# Designing a minibinder against ComFB

This site on the competence protein ComFB, from Bacilli, sets hydrophobic side chains among charged and polar ones. A binder faces the problem of covering the oily surface while leaving nearby charges either paired or in water. Every structure and binding outcome here is computed, and none is measured.

Target sequence: MAKPILKNVTEEIVLGLVRFLLQSPDYQTFCDCDDCQMTIASEALNNLPTYYVSSNDAREEAFIALKAPEQLEKINKRIITAIHTAGKKTNHKN

Starting binder, 84 residues: LEDLIDDFFDFLAKKRNEILNSDKYKEFKKNFDKESEKLSDEIISFFEKKIKNLSDDDKKYFENYMDVFLKSFIQLLKRRIFHH

Structure prediction before any mutation:
């Protein structure tokens, strides 16, 4: 019998996309350290609906739902806004 | 599993640079849907071999994760090539 889970699938997707977008040449002037990734992800997630699931089957359904083009566009827009709002330019000091 | 996710994103970045810095850019501009489908199939095939020894749950997670990010990658690549 599988152990129950509790995951926010929107969070899983946003964390990956923040990393991916910050590696893009379009955003290379922004810091991509772990702290900046978390700050940007936090800003984006606070402006996106959650998608909590409690089983691996439901987690798969959530990935399928959130990969729809309109959902990805919404998520990408929030992340891009969060980069500009909460991101730091390269060369920021600790 | 974290190492495979790192490899996946590095592979995507490498493919993006190959496309944007070579004659492949012209082929993508001419036949985007066909070229993007070929690219997605190539990436999927490459990583299906690498995840072969993962548990069933980890394979399923990685496959779903990869599918989402490939679709986002294709959207972002299209925007970059056609300047949306």
């Amino acid at each position: 019998m599988a152990k129950p889970i509790l995951k926010n699938v929107t969070e899983e997707i946003v964390l990956g996309l923040v990393r991916f977008l910050l590696q893009s040449p379009d955003y290379q002037t922004f810091c991509d350290c772990d702290d900046c990734q978390m700050t940007i992800a936090s800003e984006a997630l606070n402006n996106l609906p959650t998608y909590y699931v409690s089983s691996n089957d439901a987690r798969e359904e959530a990935f399928i739902a959130l990969k729809a083009p309109e959902q990805l566009e919404k998520i990408n827009k929030r992340i891009i806004t969060a980069i500009h709002t909460a991101g730091k330019k390269t060369n920021h000091k600790n | 599993l974290e190492d495979l996710i790192d490899d996946f994103f590095d592979f995507l970045a490498k493919k993006r640079n190959e496309i944007l810095n070579s004659d492949k850019y012209k082929e993508f501009k001419k036949n985007f849907d066909k070229e993007s489908e070929k690219l997605s199939d190539e990436i999927i095939s490459f990583f299906e071999k690498k995840i072969k020894n993962l548990s069933d749950d980890d394979k399923k997670y990685f496959e779903n994760y990869m599918d989402v990010f490939l679709k986002s990658f294709i959207q972002l690549l299209k925007r970059r090539i056609f300047h949306h």

The binder meets the target through helices 1 and 4. Each variant is built on, and compared with, the best design so far, called the reference.

## Variant 1: F9Y+F69N+L76F

Can F9Y+F69N+L76F be expected to out-bind the starting design?

Prediction: No, it falls far short. In the reference, binder F9 on helix 1 lies against target G16, R19 and F20. On helix 4, binder F69 covers target I13, G16 and L17, while binder L76 meets target F20 and L21. The variant cannot be placed reliably. Added polarity or bulk may spoil this patch, but no single substitution can be blamed.

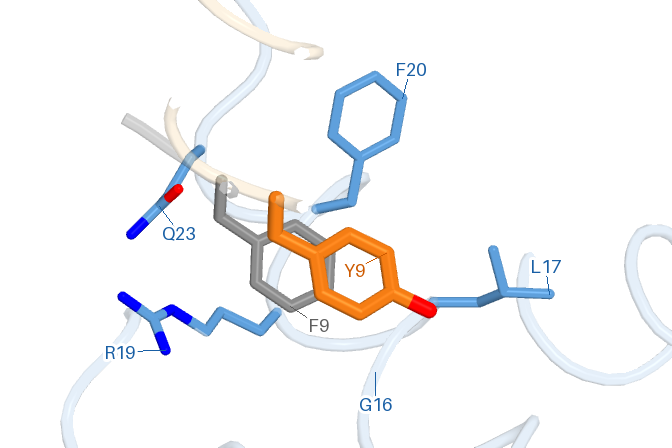
F9Y near target G16, R19 and F20, with the old side chain gray, the new one orange and target residues blue. The close-ups each come from a single predicted structure, whose polar contacts are dashed; only those that persist from model to model count as bonds in the text.

## Variant 2: R16Q

What does R16Q do to predicted affinity?

Prediction: It leaves it about the same. Binder R16, on helix 1, hydrogen-bonds to the backbone of target Q23 and rests on loop residues S24 and P25. Glutamine loses the bond but keeps the loop contacts, and binder R80 reaches target D26. The bond appears dispensable.

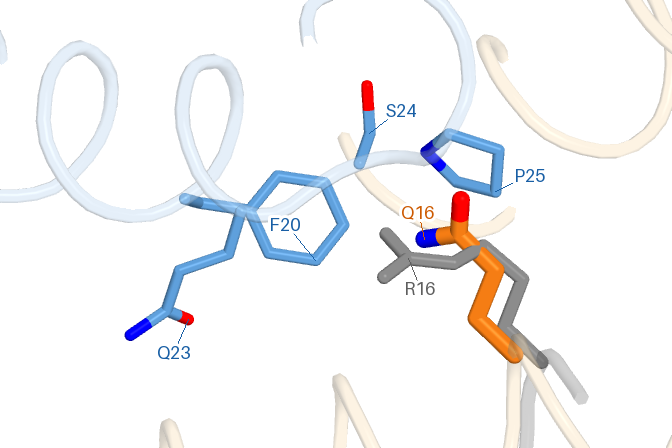
R16Q beside target Q23, S24 and P25.

## Variant 3: L12F+F69K+F73D

Which is modelled to bind more tightly, L12F+F69K+F73D or the reference?

Prediction: The reference, by far. Binder L12 on helix 1 and F73 on helix 4 both touch target F20, beside the patch under binder F69. No dependable complex emerges for the variant. Burying two new charges is probably costly, although the larger residue 12 may contribute.

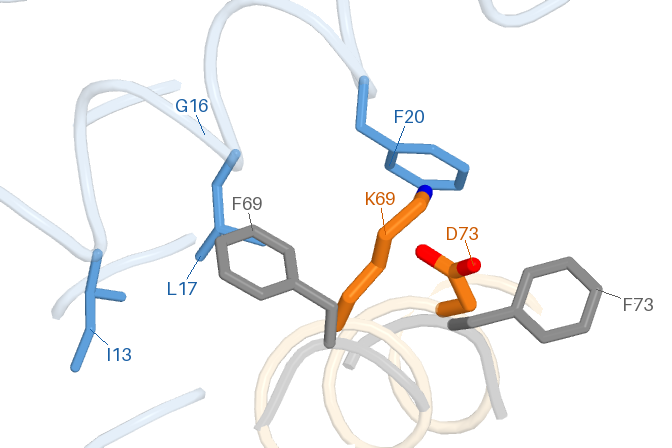
F69K+F73D near target I13, G16, L17 and F20.

## Variant 4: L12Y

Would L12Y outcompete the reference for the target?

Prediction: No, it would plausibly lose badly. Leucine touches target F20, whereas tyrosine leaves the binder without a convincing placement. A rigid ring may not fit here.

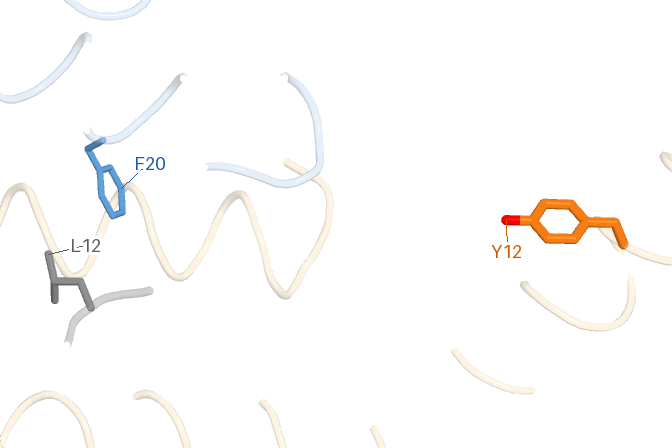
L12Y overlaid on the reference pose, beside target F20.

## Variant 5: K71E

What verdict would you give K71E?

Prediction: Neutral; binding is essentially flat. Binder K71, on helix 4, lies against the similarly charged target K67. Glutamate removes that pairing but settles on target L72 without forming a salt bridge. Water may already screen the repulsion.

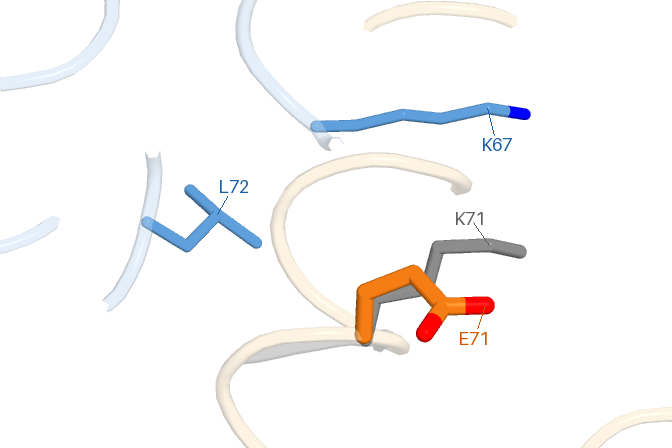
K71E with target K67 and L72.

## Variant 6: Q75V

Can Q75V be expected to out-bind the reference?

Prediction: No, it falls short. Binder Q75, on helix 4, only grazes target P69, L72, E73 and N76, and valine makes no lasting contact. Its short reach and poor helix propensity could both matter.

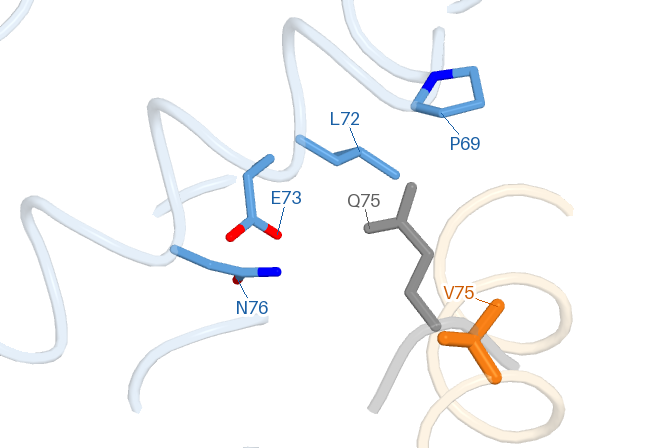
Q75V near target P69, L72, E73 and N76.

## Variant 7: R16H

What does R16H do to computed affinity?

Prediction: It leaves it much as it is. Histidine gives up the bond to target Q23 but retains S24 and P25, while binder L20 gains contact with target P25. Covering the loop again seems sufficient.

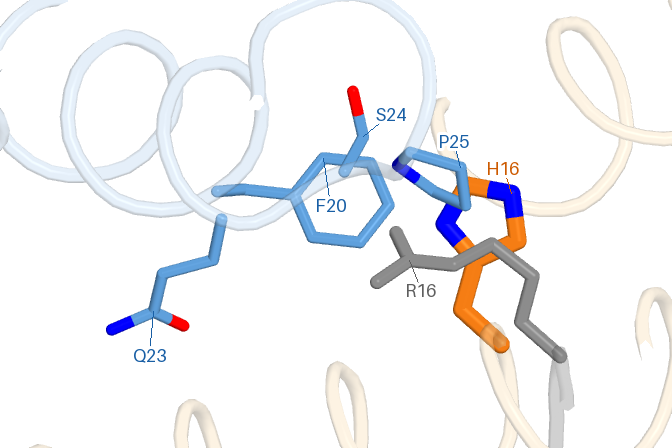
R16H beside target Q23, S24 and P25.

## Variant 8: L12M

Compare L12M with the reference: which is predicted to bind more tightly?

Prediction: The L12M variant. Like leucine, methionine touches target F20, and its flexibility may let neighbours settle. Binder R16 now rests on target F20 and hydrogen-bonds to its backbone, while binder L76 leaves it. Binder Q75 also bonds to the backbone of target P69. L12M is carried forward in the new reference.

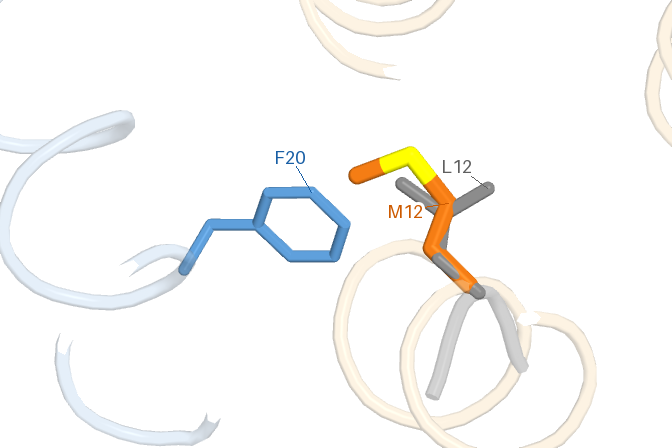
L12M beside target F20.

## Variant 9: F69Y

Would F69Y outcompete the reference?

Prediction: No, it would plausibly lose by a wide margin. Phenylalanine covers target I13, G16 and L17, but with tyrosine no trustworthy arrangement is found. The added hydroxyl may lack room or a partner.

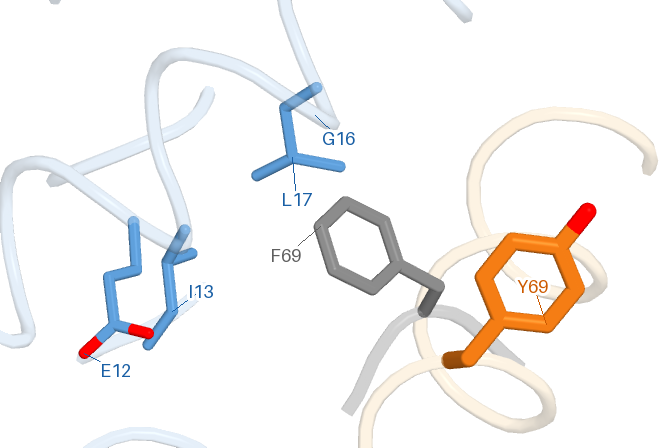
F69Y overlaid on the reference pose, near target E12, I13, G16 and L17.

## Variant 10: R16Y+D67E+L76V

What is the verdict on R16Y+D67E+L76V?

Prediction: Unfavourable; binding goes down. Binder Y16 trades arginine's bonds to the target F20 and Q23 backbones for one to D26, and lies on S24 and P25. On helix 4, binder E67 preserves the salt bridge to target K67. Binder V76 keeps target L21 but loses N76. Valine's smaller reach may be responsible, though it is not tested alone.

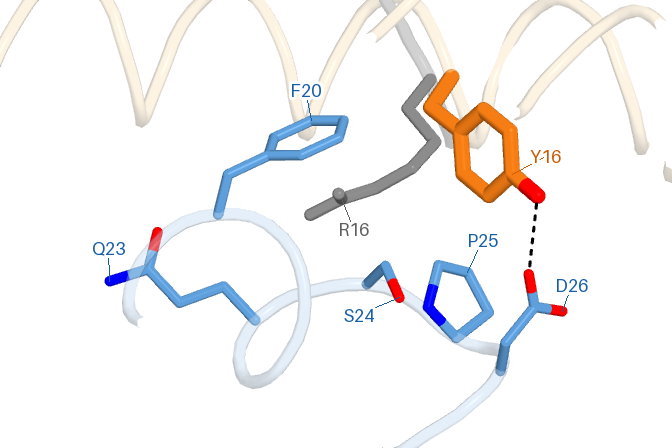
R16Y near target F20, S24, P25 and D26.

## Variant 11: F69H

Can F69H be expected to out-bind the reference?

Prediction: No, it falls far short. Phenylalanine's fit against target I13, G16 and L17 gives way to an uncertain placement. In this binder, a smaller, more polar ring may be too little to anchor helix 4.

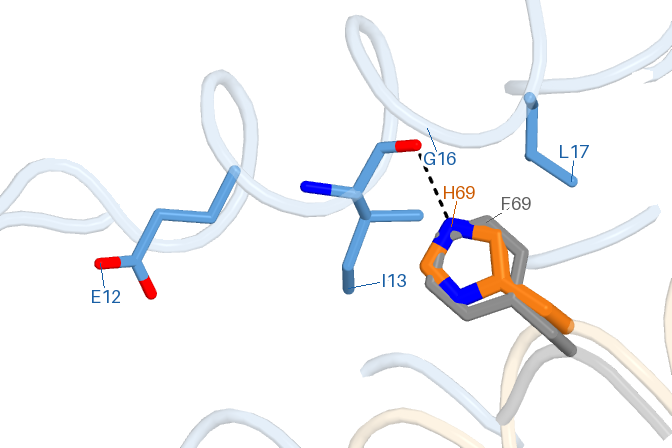
F69H near target E12, I13, G16 and L17.

## Variant 12: R16Y+S72A+Q75L

What does R16Y+S72A+Q75L do to predicted affinity?

Prediction: It raises it. Binder Y16 loses arginine's backbone bonds but spans target F20, S24, P25 and D26, hydrogen-bonding to D26. On helix 4, binder A72 keeps serine's contact with target L72, adds L17, and bonds to N76 through backbone. Binder L75 exchanges the bond to target P69 for packing against L72 and E73.

Target F20 gains binder F69 and L76 but loses M12, and binder F69 leaves target I13. Broader nonpolar coverage may explain the gain, though credit cannot be divided. All three substitutions join the reference.

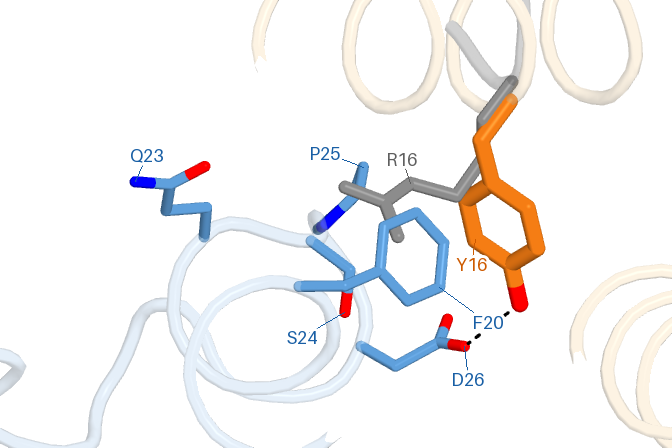
R16Y with target F20, Q23, S24, P25 and D26.

## Variant 13: Y65N+K71F+R80H

Would Y65N+K71F+R80H outcompete the reference?

Prediction: No, it would plausibly lose heavily. All three sit on helix 4. Binder Y65 rests on target F63, which asparagine hardly reaches. Binder residue 71 shifts from target K67 to P69 and L72, and binder H80 replaces a salt bridge to target D26 with a hydrogen bond. Binder F69 also loses target F20, and binder A72 loses target L72 and N76, suggesting that the combination unseats the helix.

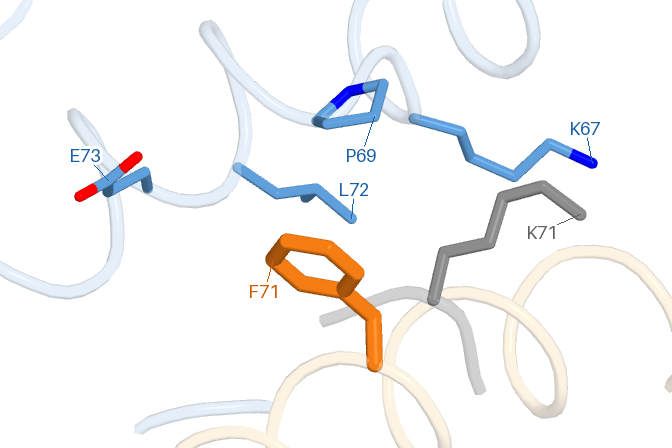
K71F near target K67, P69, L72 and E73.

## Variant 14: F69H

What verdict would you give F69H in the current reference?

Prediction: Neutral; binding is about flat. Phenylalanine here touches target L17 and F20. Histidine covers target I13, G16 and L17 and hydrogen-bonds to the I13 backbone. Binder M12 regains target F20, while binder Y65 loses target F63. The contrast with variant 11 suggests that R16Y+S72A+Q75L makes the interface more forgiving. The reference keeps F69.

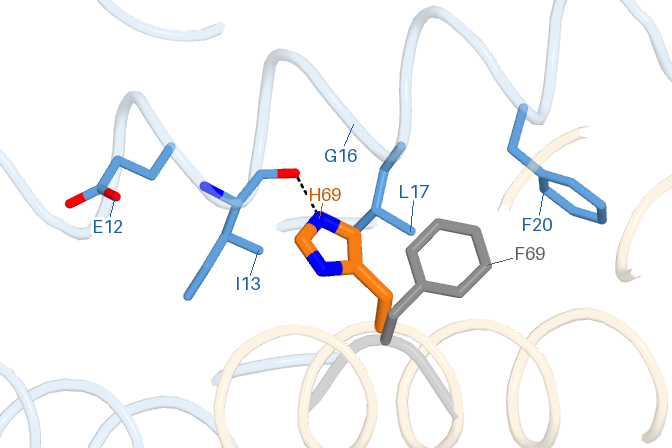
F69H near target I13, G16, L17 and F20.

## Variant 15: F9I

Can F9I be expected to out-bind the reference?

Prediction: Yes, by a large margin. Binder F9 currently touches target G16 and R19; isoleucine keeps both and adds F20. Binder D6 now leans on target R19, binder D10 hydrogen-bonds to target Q23, and binder M12 meets target F20, although binder Y16 loses its bond to target D26. The smaller side chain may let helix 1 sit closer. F9I joins the reference.

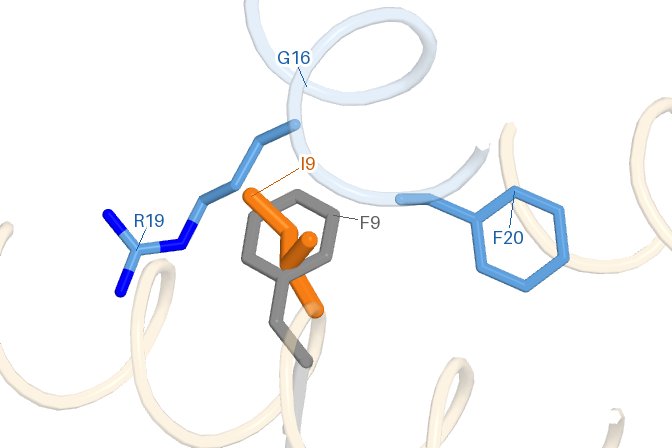
F9I beside target G16, R19 and F20.

## Variant 16: F69R

What does F69R do to modelled affinity?

Prediction: It reduces it sharply. Arginine keeps phenylalanine's contacts with target G16 and L17 but loses F20. Stripping water from its charge on this nonpolar surface is probably expensive.

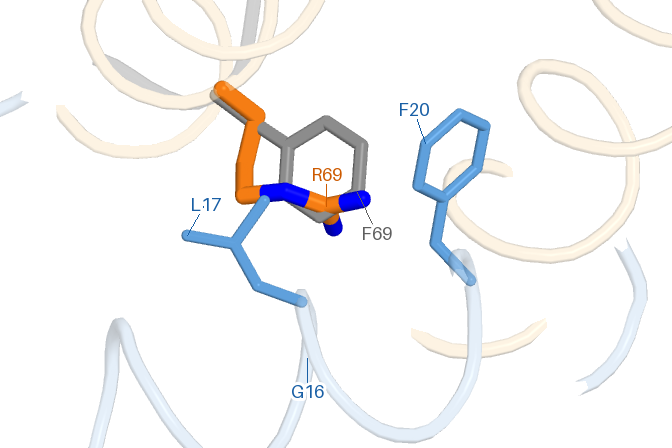
F69R near target G16, L17 and F20.

## What ComFB asks of a binder

The best design carries F9I+L12M+R16Y+S72A+Q75L and is predicted to bind far better than the start.

Final sequence: LEDLIDDFIDFMAKKYNEILNSDKYKEFKKNFDKESEKLSDEIISFFEKKIKNLSDDDKKYFENYMDVFLKAFILLLKRRIFHH

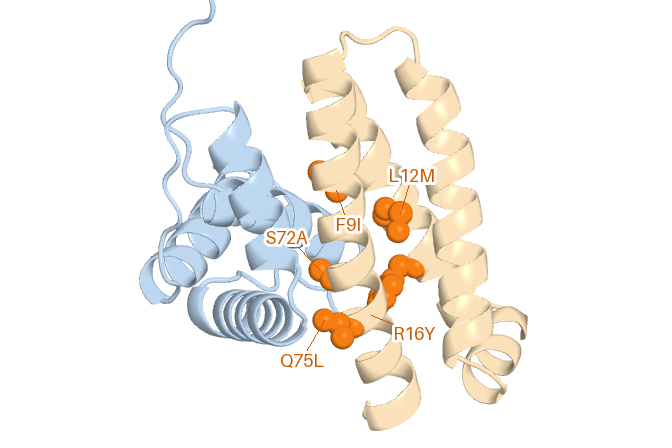
The final complex, with the target pale blue, the binder pale orange and side chains that differ from the start as orange spheres.

The predictions favour a nonpolar core over target G16, L17, F20 and L21: compact isoleucine at binder position 9, flexible methionine at 12 and phenylalanine at 69, supported by F73 and L76. Tyrosine at 16, alanine at 72 and leucine at 75 are favoured as a group. Around this core, binder Y61 and Y65 cover target F63, while modelled salt bridges join binder D6 and D10 to target R19, and binder K60, D67, R79 and R80 to target E60, K67, E73 and D26, respectively.

Binder position 16 tolerates several side chains that cover the target loop, and 71 tolerates charge reversal. The predictions argue against tyrosine at 12 or 69, valine at 75, and positive charge at 69. Histidine at 69 is tolerated only in the later background, so a substitution should be judged together with the binder that carries it.